Mutations in a minibinder against a DUF4288 protein

The target was a bacterial DUF4288 domain-containing protein.

Target sequence: MTFYVAVIVYEFSSNAPQYQPLYREDFVLIKAFSEEDAQMKALQKAKLEETFYNNEKGEKINIILKKVVDVQPILSENFENGTDIYTRHFYNYQAYNSFELLSSEEI

Starting binder sequence: MRITQVLSQVIGDVLAELLFFESEEGGVLFILDIELRKGDDPDNFEYVASKYIATLDEEEAKRKSRRLAERFQEVVAQ

Predicted structure:
Amino acid sequence: MTFYVAVIVYEFSSNAPQYQPLYREDFVLIKAFSEEDAQMKALQKAKLEETFYNNEKGEKINIILKKVVDVQPILSENFENGTDIYTRHFYNYQAYNSFELLSSEEI
Amino acid sequence: MRITQVLSQVIGDVLAELLFFESEEGGVLFILDIELRKGDDPDNFEYVASKYIATLDEEEAKRKSRRLAERFQEVVAQ
Repeated sequence: MTFYVAVIVYEFSSNAPQYQPLYREDFVLIKAFSEEDAQMKALQKAKLEETFYNNEKGEKINIILKKVVDVQPILSENFENGTDIYTRHFYNYQAYNSFELLSSEEI
Repeated sequence: MRITQVLSQVIGDVLAELLFFESEEGGVLFILDIELRKGDDPDNFEYVASKYIATLDEEEAKRKSRRLAERFQEVVAQ
């Protein structure tokens, strides 16, 4: 098995009329037999993390998988499986998607 | 794992920050952060996206980071 970086985006949404959707991007270490196996494991992890909670205003917030954006092999050794590497939160999914489409074509 | 170095470059309205991650045992990762200038404040940038760059070569990571930032600047200037 080797290590992969999986990039997973979740959407925080609500039926509350004034709630602005929020997005969370996680970079996650996945130990897998292949890129296909890493993609499957990333999806399984993401689905298990879907949840909901009530915020300070009593609004129900759903956290739902938006996309497994990327899965790439890690070329270095000495990592731990399932460790979150890096996490960012953002509001502008259109700008995010614009860059992700561009970056997938260049790399 | 921790960030050991950050290389920042501004290209037009795009701030590109190349993050160097290192494990305790010397494993290395490169992640590029892309931000976009917001409003009239020249120092105010808003996060757009990050990209894992699959290489062990710092110079390749820098080249790819600059190329992506340049391309994104072209896109946002349209």

Every structure and every effect on binding described here was predicted by computation, and none was measured.

Trial 1. The binder mutation Y47F removed the hydroxyl from a strand 4 tyrosine that hydrogen-bonded to target E25 and lay against target R88 and F90. Computed binding stayed about level, and the starting design remained the template, the best design so far. F47 kept the packing while binder S50 picked up a hydrogen bond to target E25, which may have made up for the missing hydroxyl.

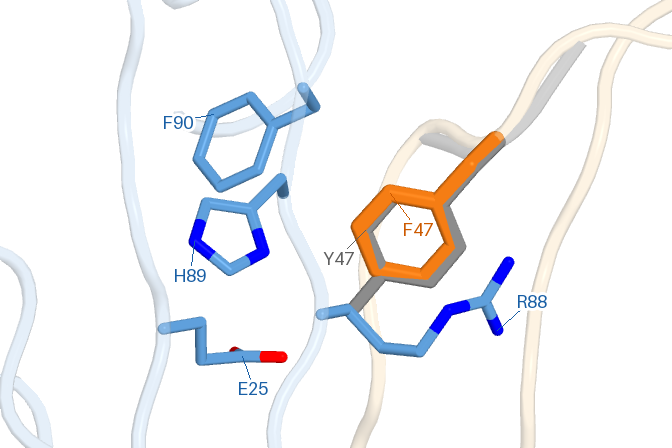
Y47F beside target E25, R88, H89 and F90, with the old side chain in gray, the new one in orange and target residues in blue. Here and below, any dashes link polar atoms that lie close in one sampled model; the discussion ignores those that don't recur across predictions.

Trial 2. R71Y replaced a helix arginine that touched target L102 and formed a salt bridge with target E106. Computed binding went down, and the mutation was dropped. The variant could not be placed reliably on the target, so its contacts were unknown. Losing the positive charge opposite the glutamate was a plausible cause.

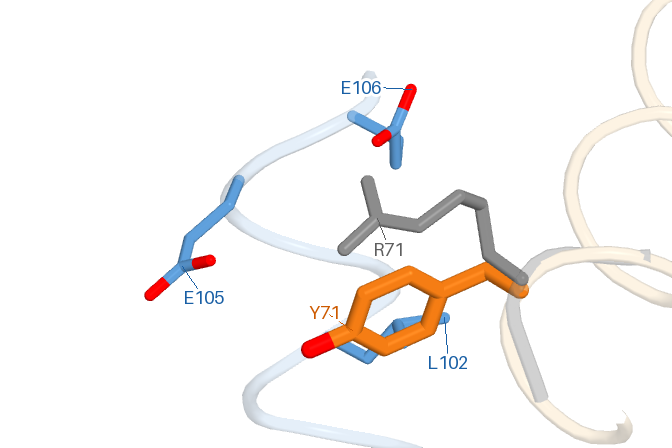
R71Y, overlaid on the template's pose, near target L102, E105 and E106.

Trial 3. In strand 4, A49G took away a methyl group that rested on target Y96 and F99. Computed binding went up, and this variant became the template. G49 only grazed the two rings, but binder V48 and K51 now reached target F99, while binder L68 lost it. The smaller residue may have let the strand settle more closely around that phenylalanine.

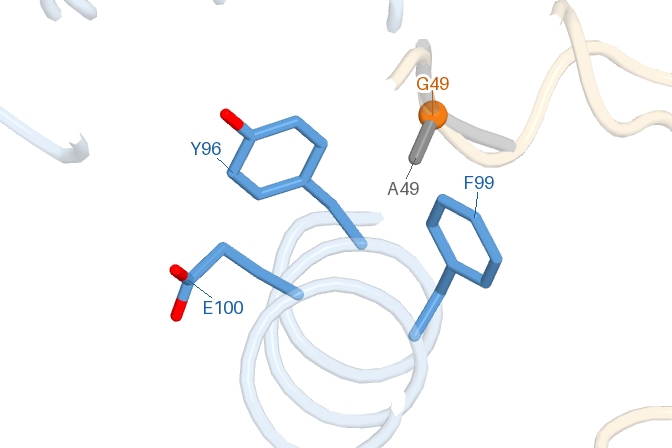
A49G with target Y96, F99 and E100.

Trial 4. Y52F altered a strand 4 tyrosine that sat among target V5, F27, Q72 and I74 and hydrogen-bonded to the backbone of target P73. The result was a drop in computed binding, so the template stood. F52 lost that bond and the contact with target I74, and the backbone of binder V28 lost its bond to target S76. The hydroxyl probably helped position this edge of the interface.

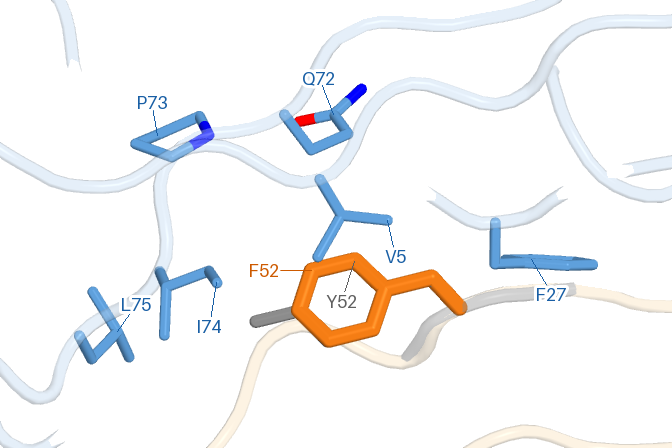
Y52F among target V5, F27, Q72, P73 and I74.

Trial 5. I31N put a polar amide in strand 3, where isoleucine had packed against target F27 and Y86. Computed binding fell sharply, and I31 was kept. No dependable model of the complex emerged. Asparagine would probably cover the two aromatic rings poorly, and burying an amide without hydrogen-bond partners is costly.

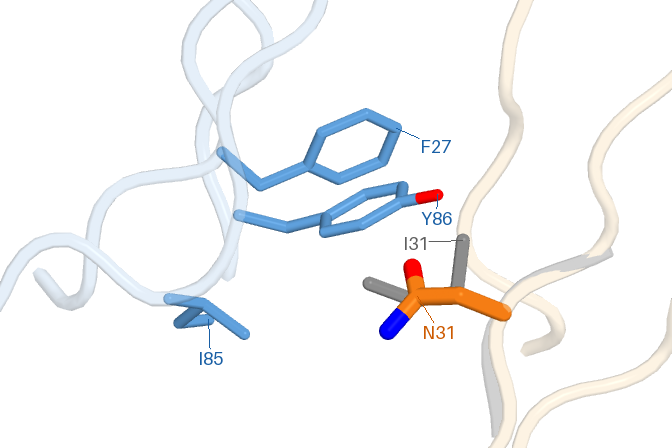
I31N, superimposed on the template's pose, with target F27, I85 and Y86.

Trial 6. Y52F was paired with K64R. Binder Y52 had contacted target V5, F27, Q72, I74 and the P73 backbone, while K64, in the binder's helix, touched target I107. Computed binding went down, and neither mutation was retained. F52 kept all its packing partners this time, but the hydrogen bonds to target P73 and S76 again disappeared, and R64 only brushed target I107. The likeness to trial 4 suggested that the missing hydroxyl was enough to account for the decline.

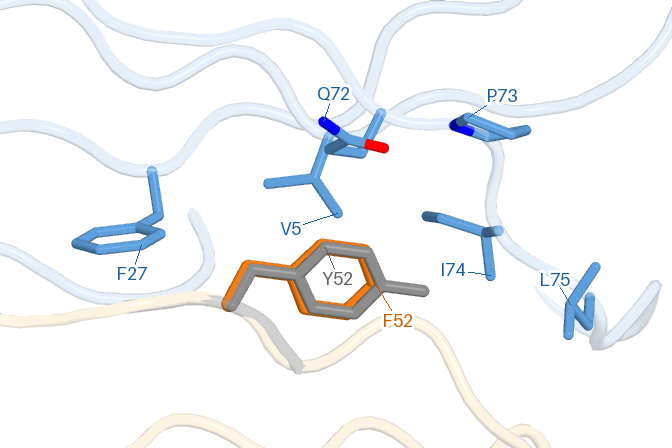
Y52F shown with target V5, F27, Q72, P73, I74 and L75.

Trial 7. F20R exchanged phenylalanine for arginine at a strand 2 position that had no consistent contact with the target. Computed binding rose greatly, and F20R joined A49G in the template. R20 made no lasting contact either. Elsewhere, binder V75 gained target L102, while binder F21, K51 and Y52 lost target I85, I107 and F27, respectively. These shifts did not explain the gain. Longer-range attraction to the acidic target, or an effect on the binder's own fold, was possible.

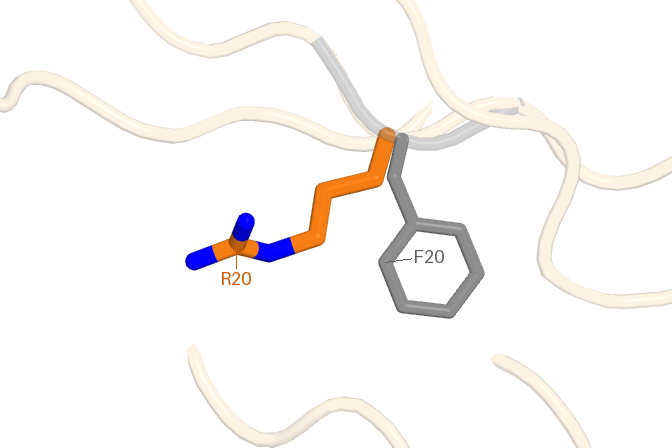
F20R, with no target residue near enough to be drawn.

Trial 8. S50P and R71K were made together. S50, in strand 4, had rested against target F27, and helix residue R71 had touched target L102 and paired with target E106. Computed binding dropped steeply, and both were discarded. The bound arrangement was too uncertain to read contacts from. Proline lacks a backbone NH and may have distorted the strand, whereas lysine kept the charge, but the two effects were not separated.

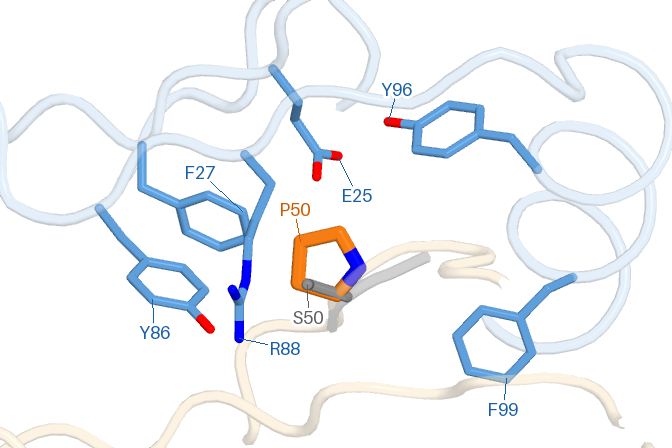
S50P with target E25, F27, Y86, R88, Y96 and F99.

Trial 9. D33W and I34Y enlarged two neighbors in strand 3. D33 had a hydrogen bond to target Y86 and a salt bridge to target R88, and I34 touched target F99. The pair sent computed binding far down and was rejected. Both new rings kept those partners, but the salt bridge became simple packing, and binder L19 and K51 lost target Y86 and F99, respectively. The lost charge, the added bulk or both could have been responsible.

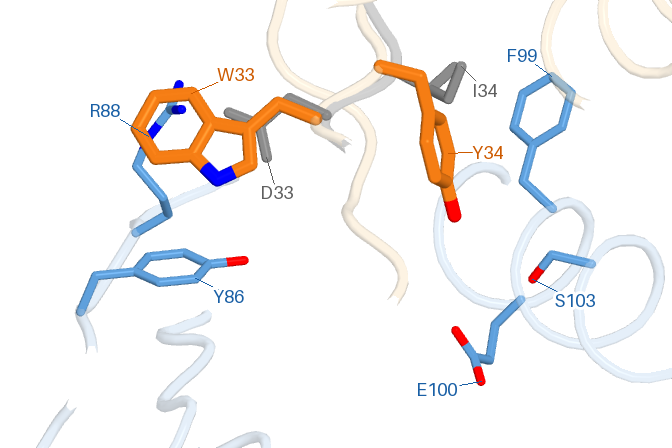
D33W and I34Y near target Y86, R88 and F99.

Trial 10. E25Q was combined with Y47F. The binder's E25, in a loop, touched target N78 and lay close to the similarly charged target E80. Binder Y47 met target R88 and F90 and hydrogen-bonded to the target's own E25. Computed binding went up, and both mutations entered the template. Q25 and F47 kept the packing, and binder S50 again took over the bond to target E25. Since Y47F alone had been neutral on the starting design, relief of the repulsion with target E80 was the likelier source of the gain.

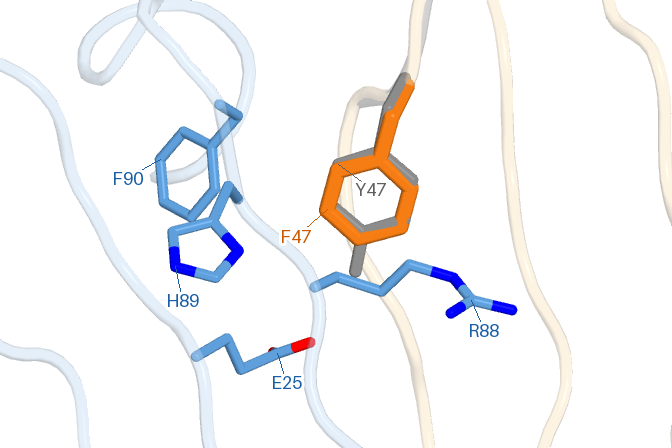
Y47F next to target E25, R88, H89 and F90.

Trial 11. S23N and F47L changed a strand 2 serine, which bonded to the backbone of target N78 and touched target F79, and the ring that lay on target R88 and F90. A large fall in computed binding left the template unchanged. N23 kept the serine's contacts, but binder G27 lost its backbone bond to target N78, and L47 no longer reached target F90. Either a disturbed backbone pairing or the missing aromatic ring may have done the damage.

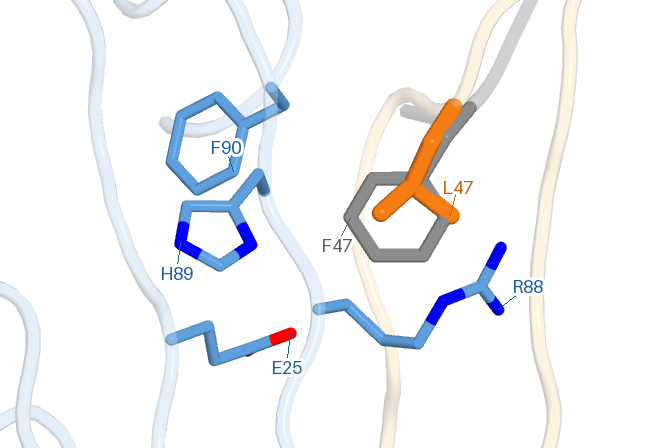
F47L with target E25, R88, H89 and F90.

Trial 12. S50K came with F72V. Binder S50 had bonded to target E25 and touched target F27, while helix residue F72 lay against target F99 and L102. Computed binding went down heavily, and neither was kept. The prediction gave no trustworthy placement. Lysine may have been too long for the serine's space despite the nearby glutamate, and valine may have left a hydrophobic gap.

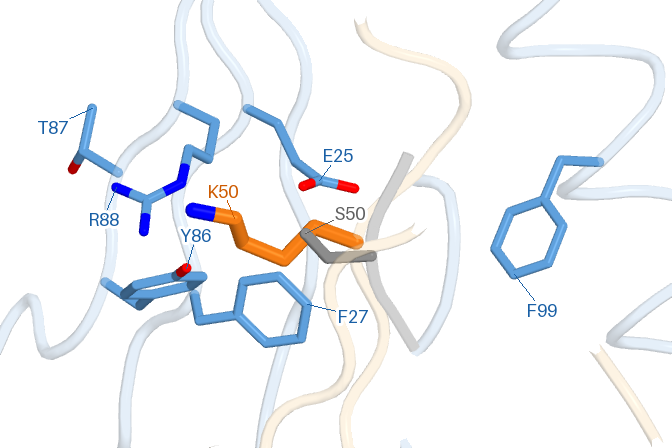
S50K, laid onto the template's pose, among target E25, F27, Y86, R88 and F99.

Trial 13. F21Y added a hydroxyl to a strand 2 ring that contacted target Y86. Computed binding fell a long way, so F21 stayed. Y21 touched both target I85 and Y86, and binder I31 and K51 gained target I85 and I107, respectively. The added contacts did not account for the loss. One possibility was that the hydroxyl became partly buried without a partner.

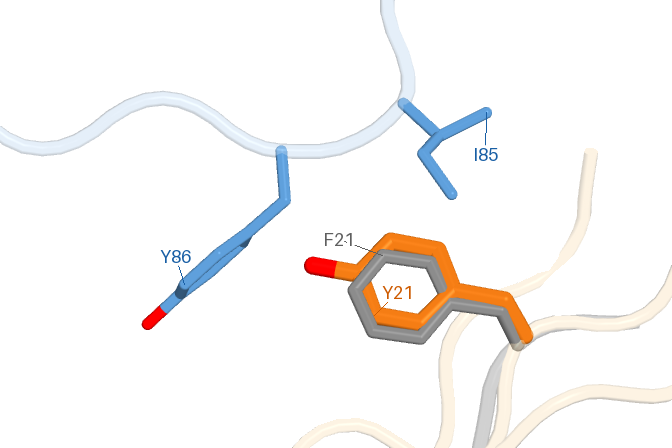
F21Y beside target I85 and Y86.

Trial 14. G27W placed tryptophan at a strand 3 glycine whose backbone hydrogen-bonded to that of target N78. This drove computed binding sharply down, and the glycine was retained. The model did not settle on a credible complex. The close approach of the two backbones probably left no room for such a large side chain.

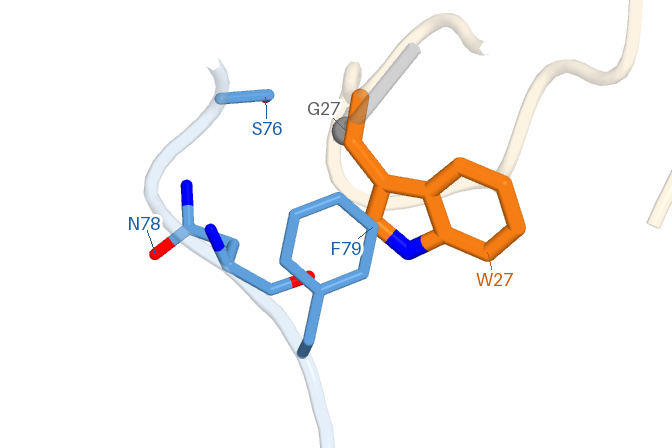
G27W near target S76, N78 and F79.

Trial 15. K51R lengthened a strand 4 residue that formed a salt bridge with target D70 and touched target F99 and S103. Computed binding hardly moved, and the template kept its lysine. Arginine made the same contacts, suggesting that either positive side chain could serve here.

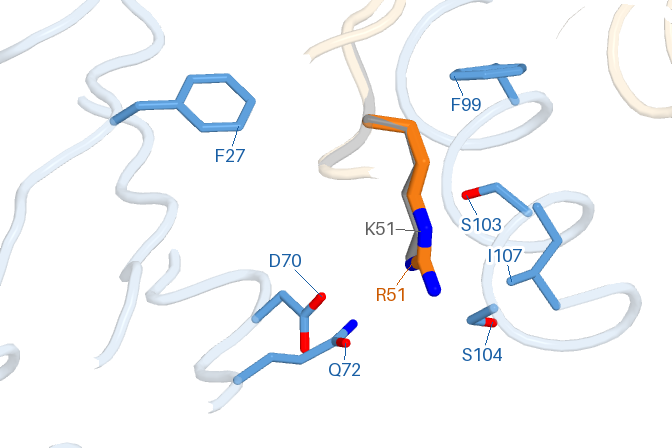
K51R with target D70, F99, S103 and their neighbors.

Trial 16. S23D and K64R were introduced together. Binder S23 had bonded to the backbone of target N78 and touched target F79, while binder K64 by now only skimmed target I107. Computed binding dropped greatly, and both were set aside. D23 bonded to the backbone of target F79 instead, binder G27 lost its bond to target N78, and R64 remained marginal. As in trial 11, replacing the serine coincided with broken backbone pairing. A new negative charge near target E80 may also have hurt, although S23D was not tested alone.

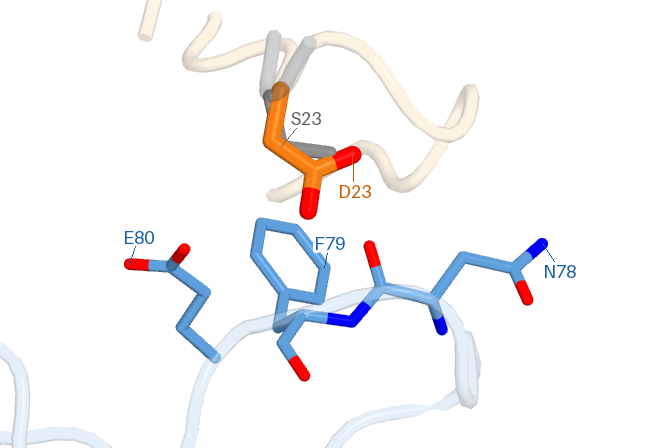
S23D alongside target N78, F79 and E80.

Trial 17. R71Y was applied to the current template, where the arginine still touched target L102 and paired with target E106. Computed binding went down, as in trial 2, and R71 remained. This time the contacts could be read: Y71 lay against both target residues but formed no salt bridge. Packing apparently did not compensate for the lost charge pair.

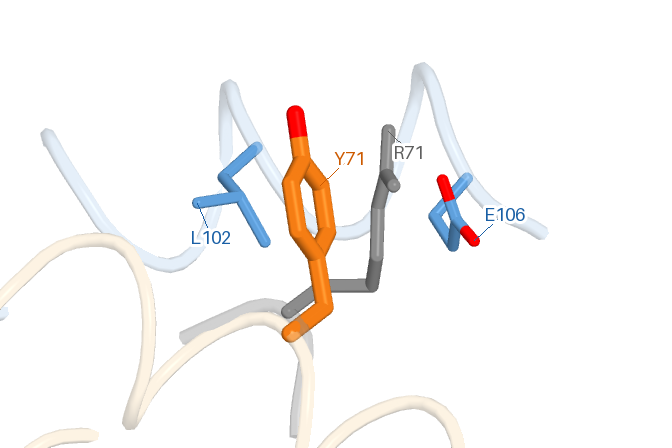
R71Y beside target L102 and E106.

Trial 18. D33W was joined by F72Y. Binder D33 had bonded to target Y86 and paired with target R88, and binder F72 had covered target F99 and L102. Computed binding ended far below that of the template, which was kept. Both new residues held their partners, but the salt bridge vanished, and binder L19 and K51 lost the same contacts as in trial 9. New contacts from binder F47 to target Y96 and binder S50 to target Y86 did not offset this. Two large losses sharing D33W pointed toward that mutation, without isolating it.

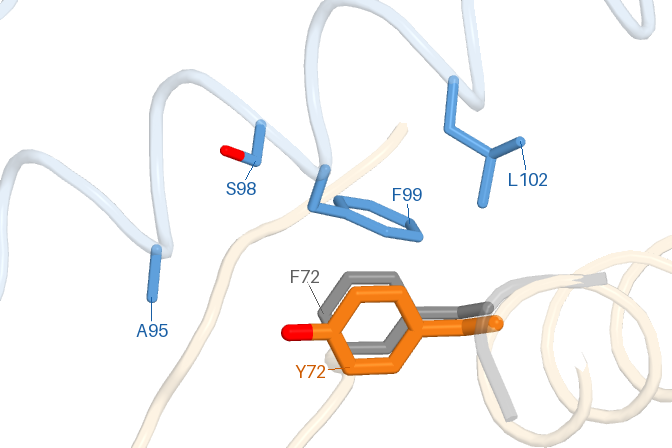
F72Y with target A95, S98, F99 and L102.

Trial 19. L29K put a charge in binder strand 3, where leucine had nestled against target F79 and I85. Computed binding went down steeply, and the leucine stayed. No reliable bound structure was obtained. The likely cost was forcing a charged group onto a hydrophobic patch.

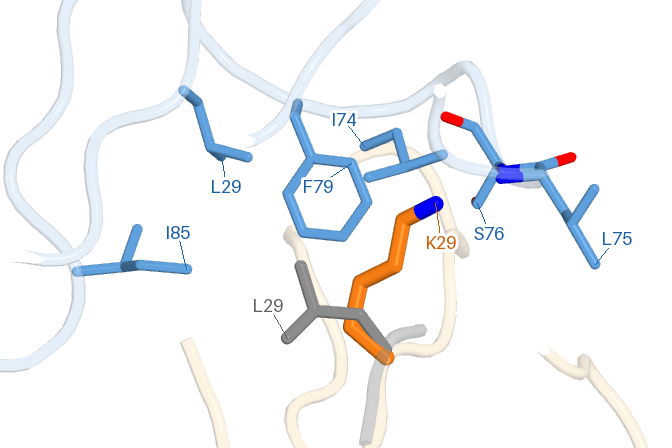
Binder L29K, overlaid on the template's pose, near target L29, I74, F79 and I85.

The best design was the template from trial 10, carrying F20R, E25Q, Y47F and A49G. Its computed binding was far above that of the starting design, and its interface was predicted with confidence.

Final binder sequence: MRITQVLSQVIGDVLAELLRFESEQGGVLFILDIELRKGDDPDNFEFVGSKYIATLDEEEAKRKSRRLAERFQEVVAQ

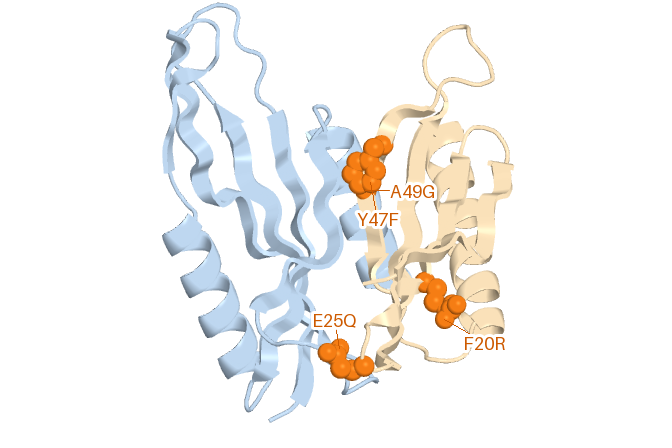
The final complex, with the target in pale blue, the binder in pale orange and the side chains that differ from the start as orange spheres.

For this target, the predictions favored a hydrophobic strand surface: binder L29 against target F79 and I85, I31 against target F27 and Y86, F21 against target Y86, and an aromatic ring at binder position 47 against target R88 and F90. In the binder's helix, F72 covered target F99 and L102. Tyrosine was preferred to phenylalanine at binder position 52, although its bond to target P73 was absent from the final model.

Around this surface, the favored designs matched the target's charges, with binder D33 opposite target R88, lysine or arginine at 51 opposite target D70, and R71 opposite target E106. Neutral glutamine at binder position 25 appeared to suit the nearby target E80, and binder R20 was strongly favored for reasons the contacts did not reveal. Small residues fared best at binder G27 and G49, and probably at S23 and S50, which were changed only alongside other mutations. The predictions argued against adding polar groups at binder positions 21, 29 and 31, crowding the backbone pairing with target N78, and trading a salt bridge for an aromatic ring.